# Designing a minibinder against a Streptomycetaceae esterase

A tryptophan on one of the target's helices is the landmark of this site, its broad ring sharing a patch with a phenylalanine and an arginine. The target is an alpha/beta hydrolase family esterase from Streptomycetaceae, and the binder is a 67-residue miniprotein. Nothing here is measured experimentally: all structures and binding effects are computational predictions.

Target sequence: MPMRTASVTAAHRMASALACALPDRLAAVAPVAGLRAGRPDPADESLPDPASCRPAKPVPVLAFHGQQDHTNPYDGGGSAAWRYPVPVALSRWAELNGCRPGATTAPITENVTLTTYRGCHPGAETALYTVVDGGHTWPGSPYESEGNGTTTREIDANTLIWRFFRRHHH

Starting binder: MKIKSPPGKFYAASPEPKNNTHLLLVKGDKSPSVKLKDKNIKKVKLNEKTDELIFVDDKGNETKVKI

Binder strand 1 pairs with the target's backbone around A28 and A30, while strand 4 runs along target residues 4 to 8. Every mutation is in the binder. Each trial modifies the best design so far, called the reference, and is compared with it.

## Trial 1: K18L, I41K, K43S

Loop residue K18 rests on target Y143. I41 contacts target M14 and shares a backbone hydrogen bond with target T9, while K43 in strand 4 lies against target T5. Predicted engagement of the target wanes sharply, and no reliable bound structure emerges. Placing a charge beside a methionine may contribute.

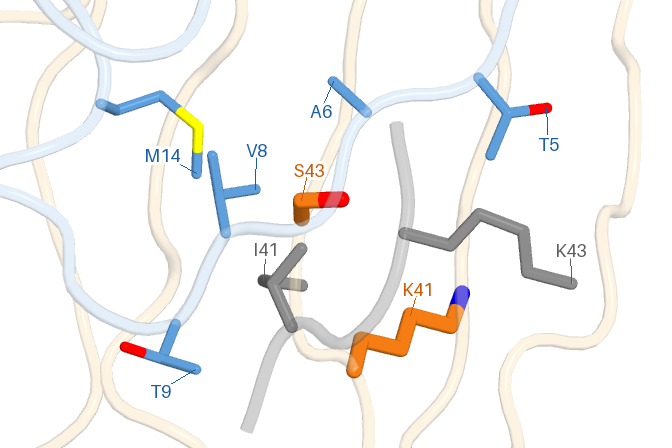
I41K and K43S, laid onto the earlier pose near target T5, T9 and M14, with old side chains gray, new ones orange and target residues blue. Throughout, dashed lines are the polar contacts of just the one model drawn; the discussion ignores those that don't recur across predictions.

## Trial 2: G8S, E16K, K49N

These loop residues only graze the target: G8 at R25, E16 at W138 and K49 at M1. Versus the reference, the variant is predicted to bind far worse, with no dependable placement. Such light contacts do not explain the loss.

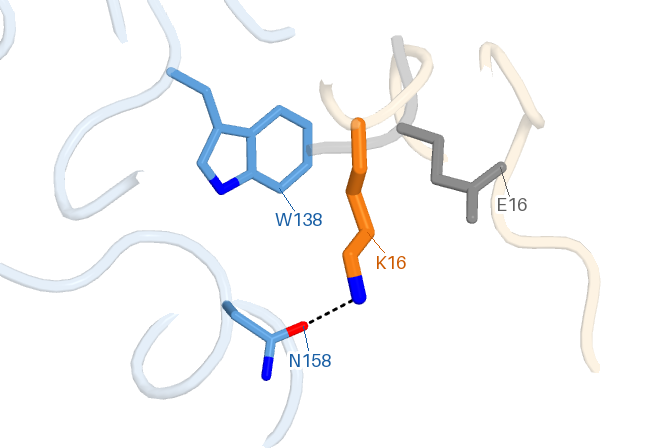
E16K with target W138 and N158.

## Trial 3: I3Q, K4F, P17G

All sit in loops. I3 covers target W162, F165 and R166, K4 brushes target H169, and P17 leans on target W138. Evaluated together, the mutations hurt predicted binding.

Q3 only skims target R166, and G17 trades target W138 for a faint contact with Y143. F4 takes over the W162 patch, and binder A13 reaches target I161, but these gains apparently fail to offset the losses.

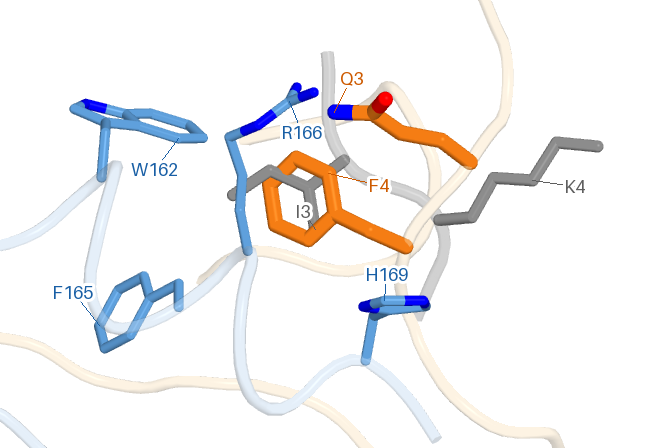
K4F and I3Q with target W162, F165, R166 and H169.

## Trial 4: S31Y, L36G, E48V

In strand 3, S31 grazes target W162 and L36 contacts target A11. Loop residue E48 forms a salt bridge with target R4. The variant's modelled grip is much looser, and its position is uncertain. Valine cannot keep the salt bridge, and glycine may weaken the strand.

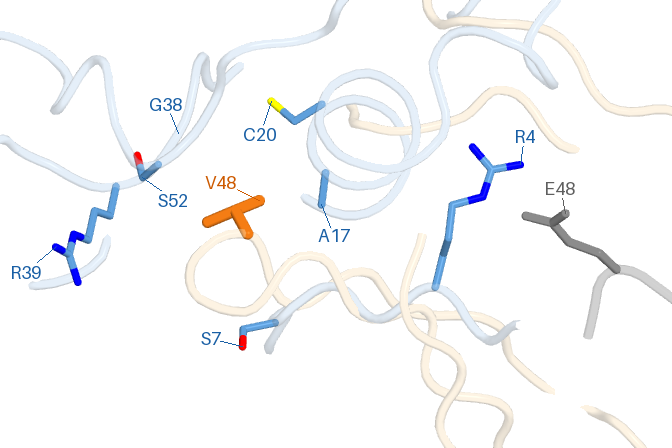
E48V, laid onto the earlier pose, with target residues including R4, S7 and R39.

## Trial 5: I3F, P15F, K49D

I3 covers the target's W162 patch, P15 in strand 1 meets target H12, V32 and W138, and K49 brushes target M1. For predicted binding, the combination is beneficial, and all three mutations enter the reference.

F3 keeps the patch and adds target H169. F15 spreads across target V32, A33, H136, T137 and W138, while D49 meets target P2. Binder P17 and K18 lose their hold on target W138 and Y143. Broad rings plausibly suit these aromatic-rich surfaces, though no single mutation can take the credit.

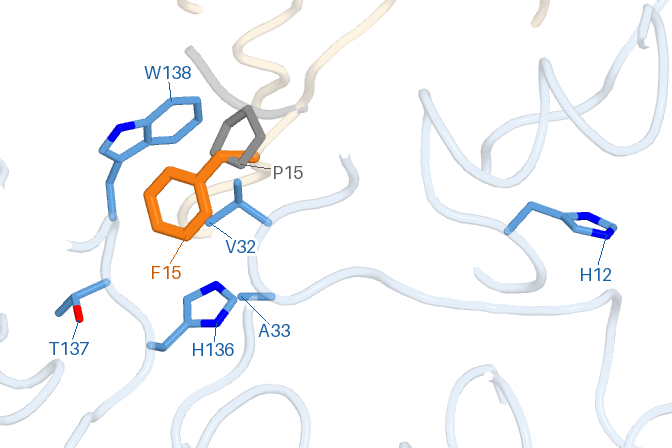
P15F with target H12, V32, A33, H136, T137 and W138.

## Trial 6: I41V, E48R, I54Y

I41 touches target M14, E48 lies against target P2 and pairs with R4, and I54 in strand 5 contacts target M3. Basically, these mutations push predicted binding downward.

V41 keeps its contact, but Y54 finds no stable partner. R48 forms a salt bridge with target D24 yet sits near the positive target R25, while binder D49 takes over the pairing with target R4. Repulsion and lost packing may outweigh the new charge pairs.

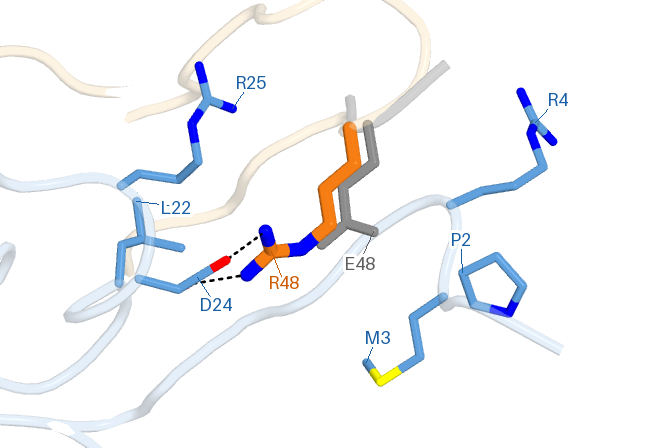
E48R with target R4, D24 and R25 and their neighbors.

## Trial 7: F15V, G28S, I67P

F15 covers the target surface from V32 to W138, while loop residues G28 and I67 skim target W162 and R25, respectively. Computed engagement falls steeply, leaving no trustworthy pose. Valine cannot span what the ring covers, although the loop mutations could also disturb the fold.

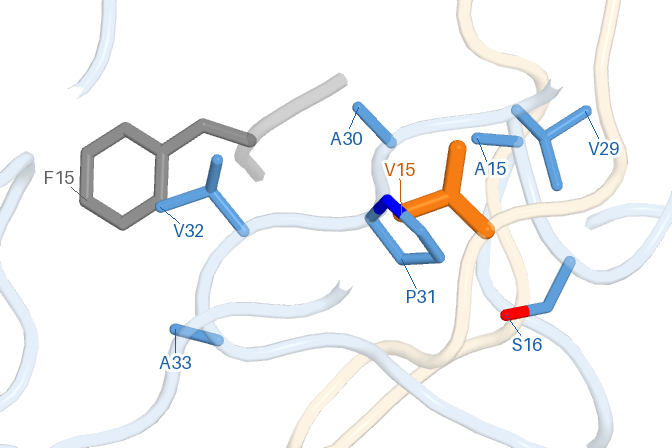
F15V, laid onto the earlier pose, with target residues including A30, V32 and A33.

## Trial 8: K9Y, F10M, A12R

Loop residue K9 lies along target residues 24 to 27. F10 contacts target R25 and L26 and makes backbone hydrogen bonds to R25 and A27; A12 in strand 1 continues the pairing with target A28 and A30. Against the reference, predicted binding is far worse, and the complex is no longer well defined. A long, charged arginine may fit poorly within this closely paired stretch.

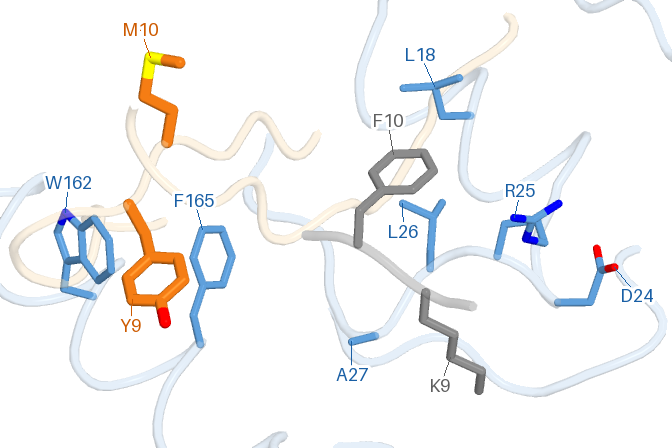
K9Y and F10M, laid onto the earlier pose, with target residues including D24, R25, L26 and A27.

## Trial 9: F10A, A13G, L53F

F10 rests against target R25 and L26, A13 in strand 1 meets target A30 and I161, and L53 in strand 5 grazes target L22. Assessed as a set, the mutations badly hurt predicted binding and yield no convincing pose. F10A and A13G both remove nonpolar surface, and glycine may loosen the pairing strand.

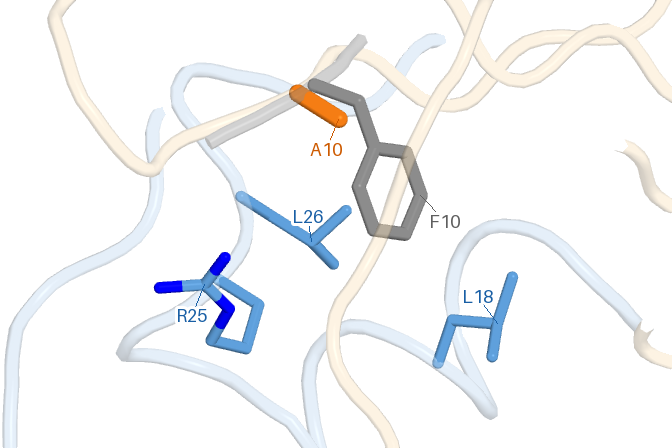
F10A with target L18, R25 and L26.

## Trial 10: K4I, F15L, V26R

K4 brushes target H169, F15 lies against target W138 and its neighbors, and V26 in strand 2 touches target W162. The predicted grip is far looser, with no reliable docking. Leucine lacks the flat face of phenylalanine, and arginine brings charge to a nonpolar contact; either could matter.

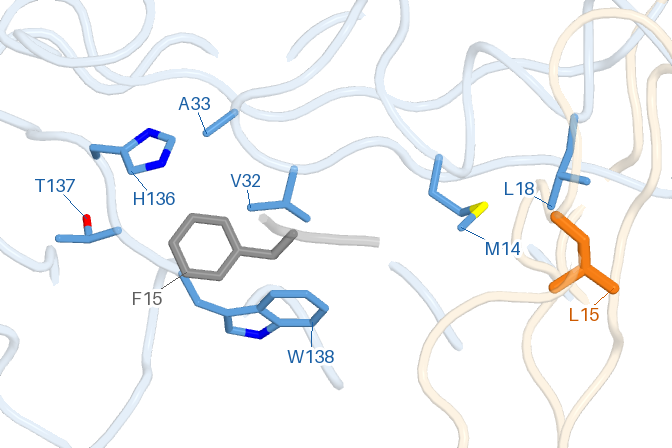
F15L, laid onto the earlier pose, with target residues including V32, H136 and W138.

## Trial 11: F3I, F15A, N47D

F3 and F15 cover the target's W162 and W138 patches, and N47 in strand 4 contacts target M3. For modelled binding, the set is harmful.

I3 gives up target H169, A15 only grazes target W138, and D47 keeps target M3. Losing both rings is the likely cost. Yet the pose survives with alanine at binder position 15, so ring loss alone probably does not explain the collapses in trials 7 and 10.

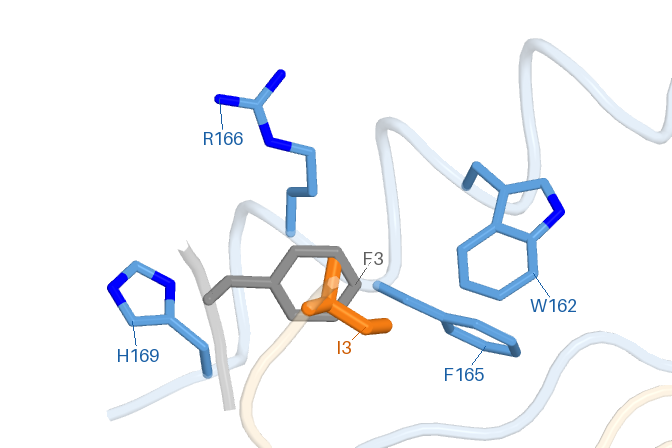
F3I with target W162, F165, R166 and H169.

## Trial 12: S5Q, Y11H, K42L

Loop residue S5 skims target A27, and K42 in strand 4 pairs with the backbone of target V8. Y11 in strand 1 contacts target A27, A28, F165 and H168 and hydrogen-bonds to the backbone of the last two. In short, the mutations push predicted binding far downward, and no credible pose remains. Histidine is probably too short to replace tyrosine's hydroxyl.

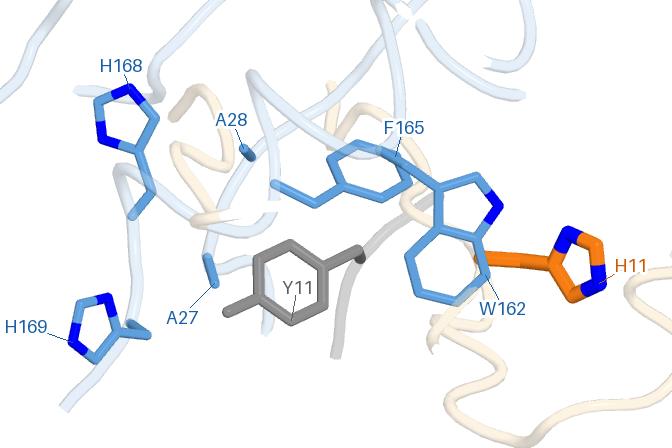
Y11H, laid onto the earlier pose, with target residues including A27, A28, F165 and H168.

## Trial 13: P17T, T21V, N47D

P17 grazes target H136, T21 in strand 2 touches target M14, and N47 meets target M3. Predicted engagement wanes drastically, with no settled placement. The contacts offer little explanation, though replacing proline may make its loop floppier.

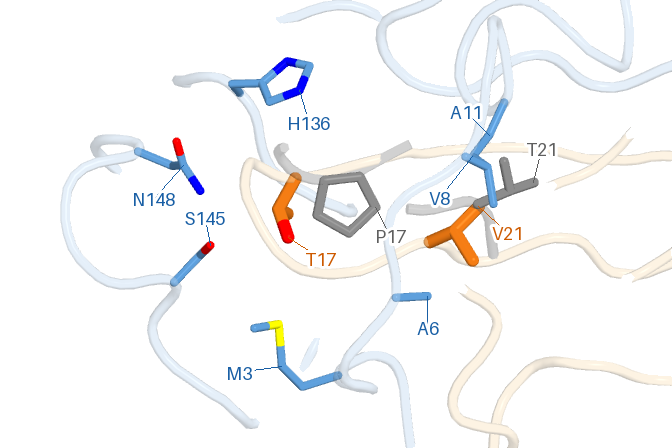
T21V and P17T with target residues including V8, A11 and H136.

## Trial 14: A12V, P32K, N47D

A12 pairs with target A28 and A30 through its backbone, P32 in strand 3 has no lasting target contact, and N47 touches target M3. Versus the reference, the variant is predicted to bind far better, and all three mutations are carried forward.

V12 keeps the backbone bonds and adds contacts with target A15, L18 and V29. K32 stays off the interface, and D47 keeps target M3. Binder L24 and S31 also settle against target W162. Valine favors strands and seems to fill a small nonpolar space, making it the likeliest contributor, especially as N47D also appears in weaker variants. An indirect effect of P32K remains possible.

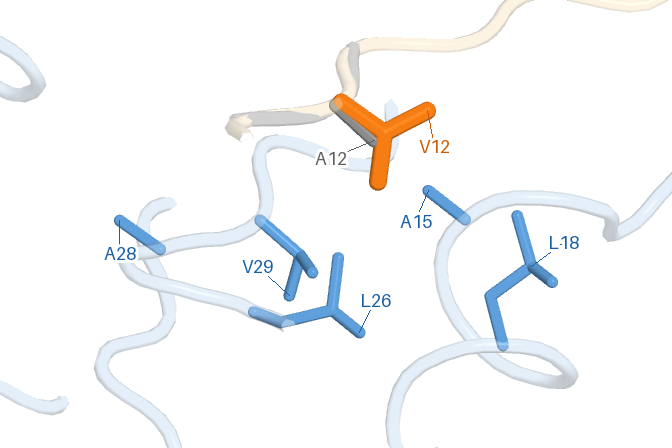
A12V with target A15, L18, L26, A28 and V29.

## Trial 15: K43L, L46K, F55I

K43 lies against target T5. L46, also in strand 4, contacts target L22 and R25 and pairs with the backbone of target R4, while F55 in strand 5 touches target M14. On evaluation, these mutations severely hurt predicted binding.

L43 now skims target residues 7 to 10, and K46 pairs with target A6, suggesting that the strands have slipped out of register. I55 keeps target M14. K46 also sits near target R25, where repulsion is a plausible cost.

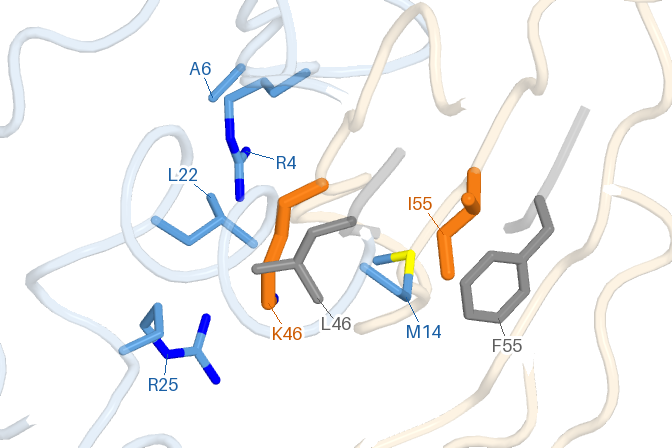
L46K and F55I with target R4, A6, M14, L22 and R25.

## Trial 16: P6K, L24F, F55L

Loop residue P6 rests on target A27, H169 and H170, L24 in strand 2 on target W162, and F55 on target M14. The variant's computed grip is looser than before.

K6 makes no sustained contact, F24 shifts to target W138, and L55 keeps target M14. Losing proline's compact fit and some coverage of W162 may explain the decline.

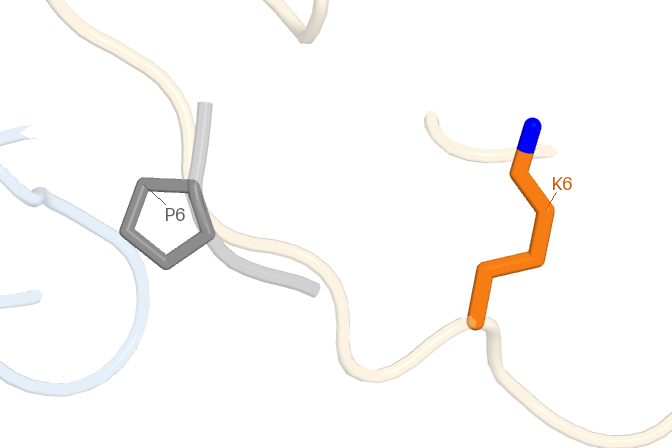
P6K, with the old binder laid onto the new pose and no target residue close enough to draw.

## Trial 17: Y11Q, F15V, D47G

Y11 packs and hydrogen-bonds at target F165 and H168, F15 covers the target's W138 patch, and D47 touches target M3. For predicted binding, the combination is very harmful, leaving no dependable pose. Removing two interface rings while putting glycine in a strand probably costs both packing and rigidity.

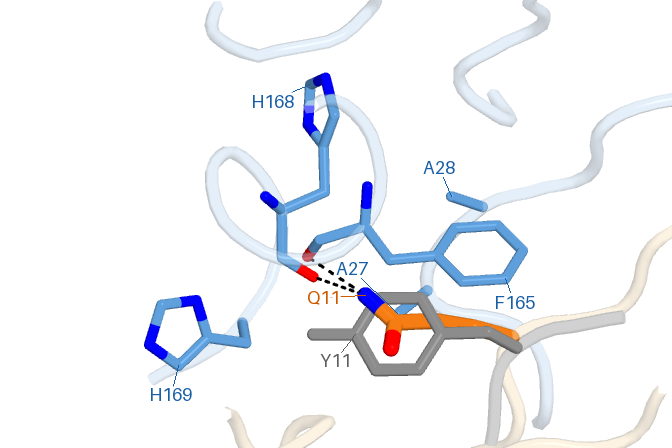
Y11Q with target A27, A28, F165, H168 and H169.

## What this target wants

The best design comes from trial 14 and carries I3F, A12V, P15F, P32K, N47D and K49D. Its interface is modelled with confidence, and it is predicted to bind far better than the start.

Final binder: MKFKSPPGKFYVASFEPKNNTHLLLVKGDKSKSVKLKDKNIKKVKLDEDTDELIFVDDKGNETKVKI

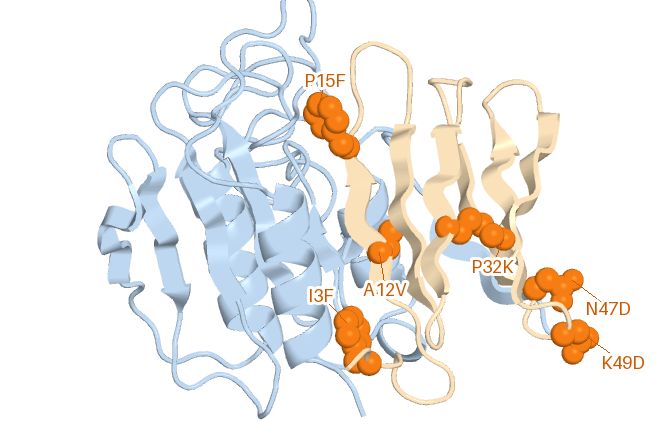
The whole final complex, with the target pale blue, the binder pale orange and side chains that differ from the start as orange spheres.

Because the mutations come in groups, each positional preference is an inference. The predictions favor backbone pairing through binder residues 10 to 14 and strand 4, supported by well-fitted nonpolar side chains. They favor aromatic rings at binder position 3 against target W162 and F165, at 10 against target R25 and L26, and at 15 against target H136 and W138. Position 11 suits tyrosine, which both packs and hydrogen-bonds.

Compact nonpolar residues suit the spaces between: binder P6 by target H169, V12 by target L18 and V29, and L24 and V26 by target W162. Acidic binder residues E48 and D51 complement target R4 and R25.

The predictions disfavor shrinking the interface rings, putting glycine in strands, and placing positive charge at binder positions 12, 26, 41, 46 or 48, which face nonpolar surface or the target's own arginines.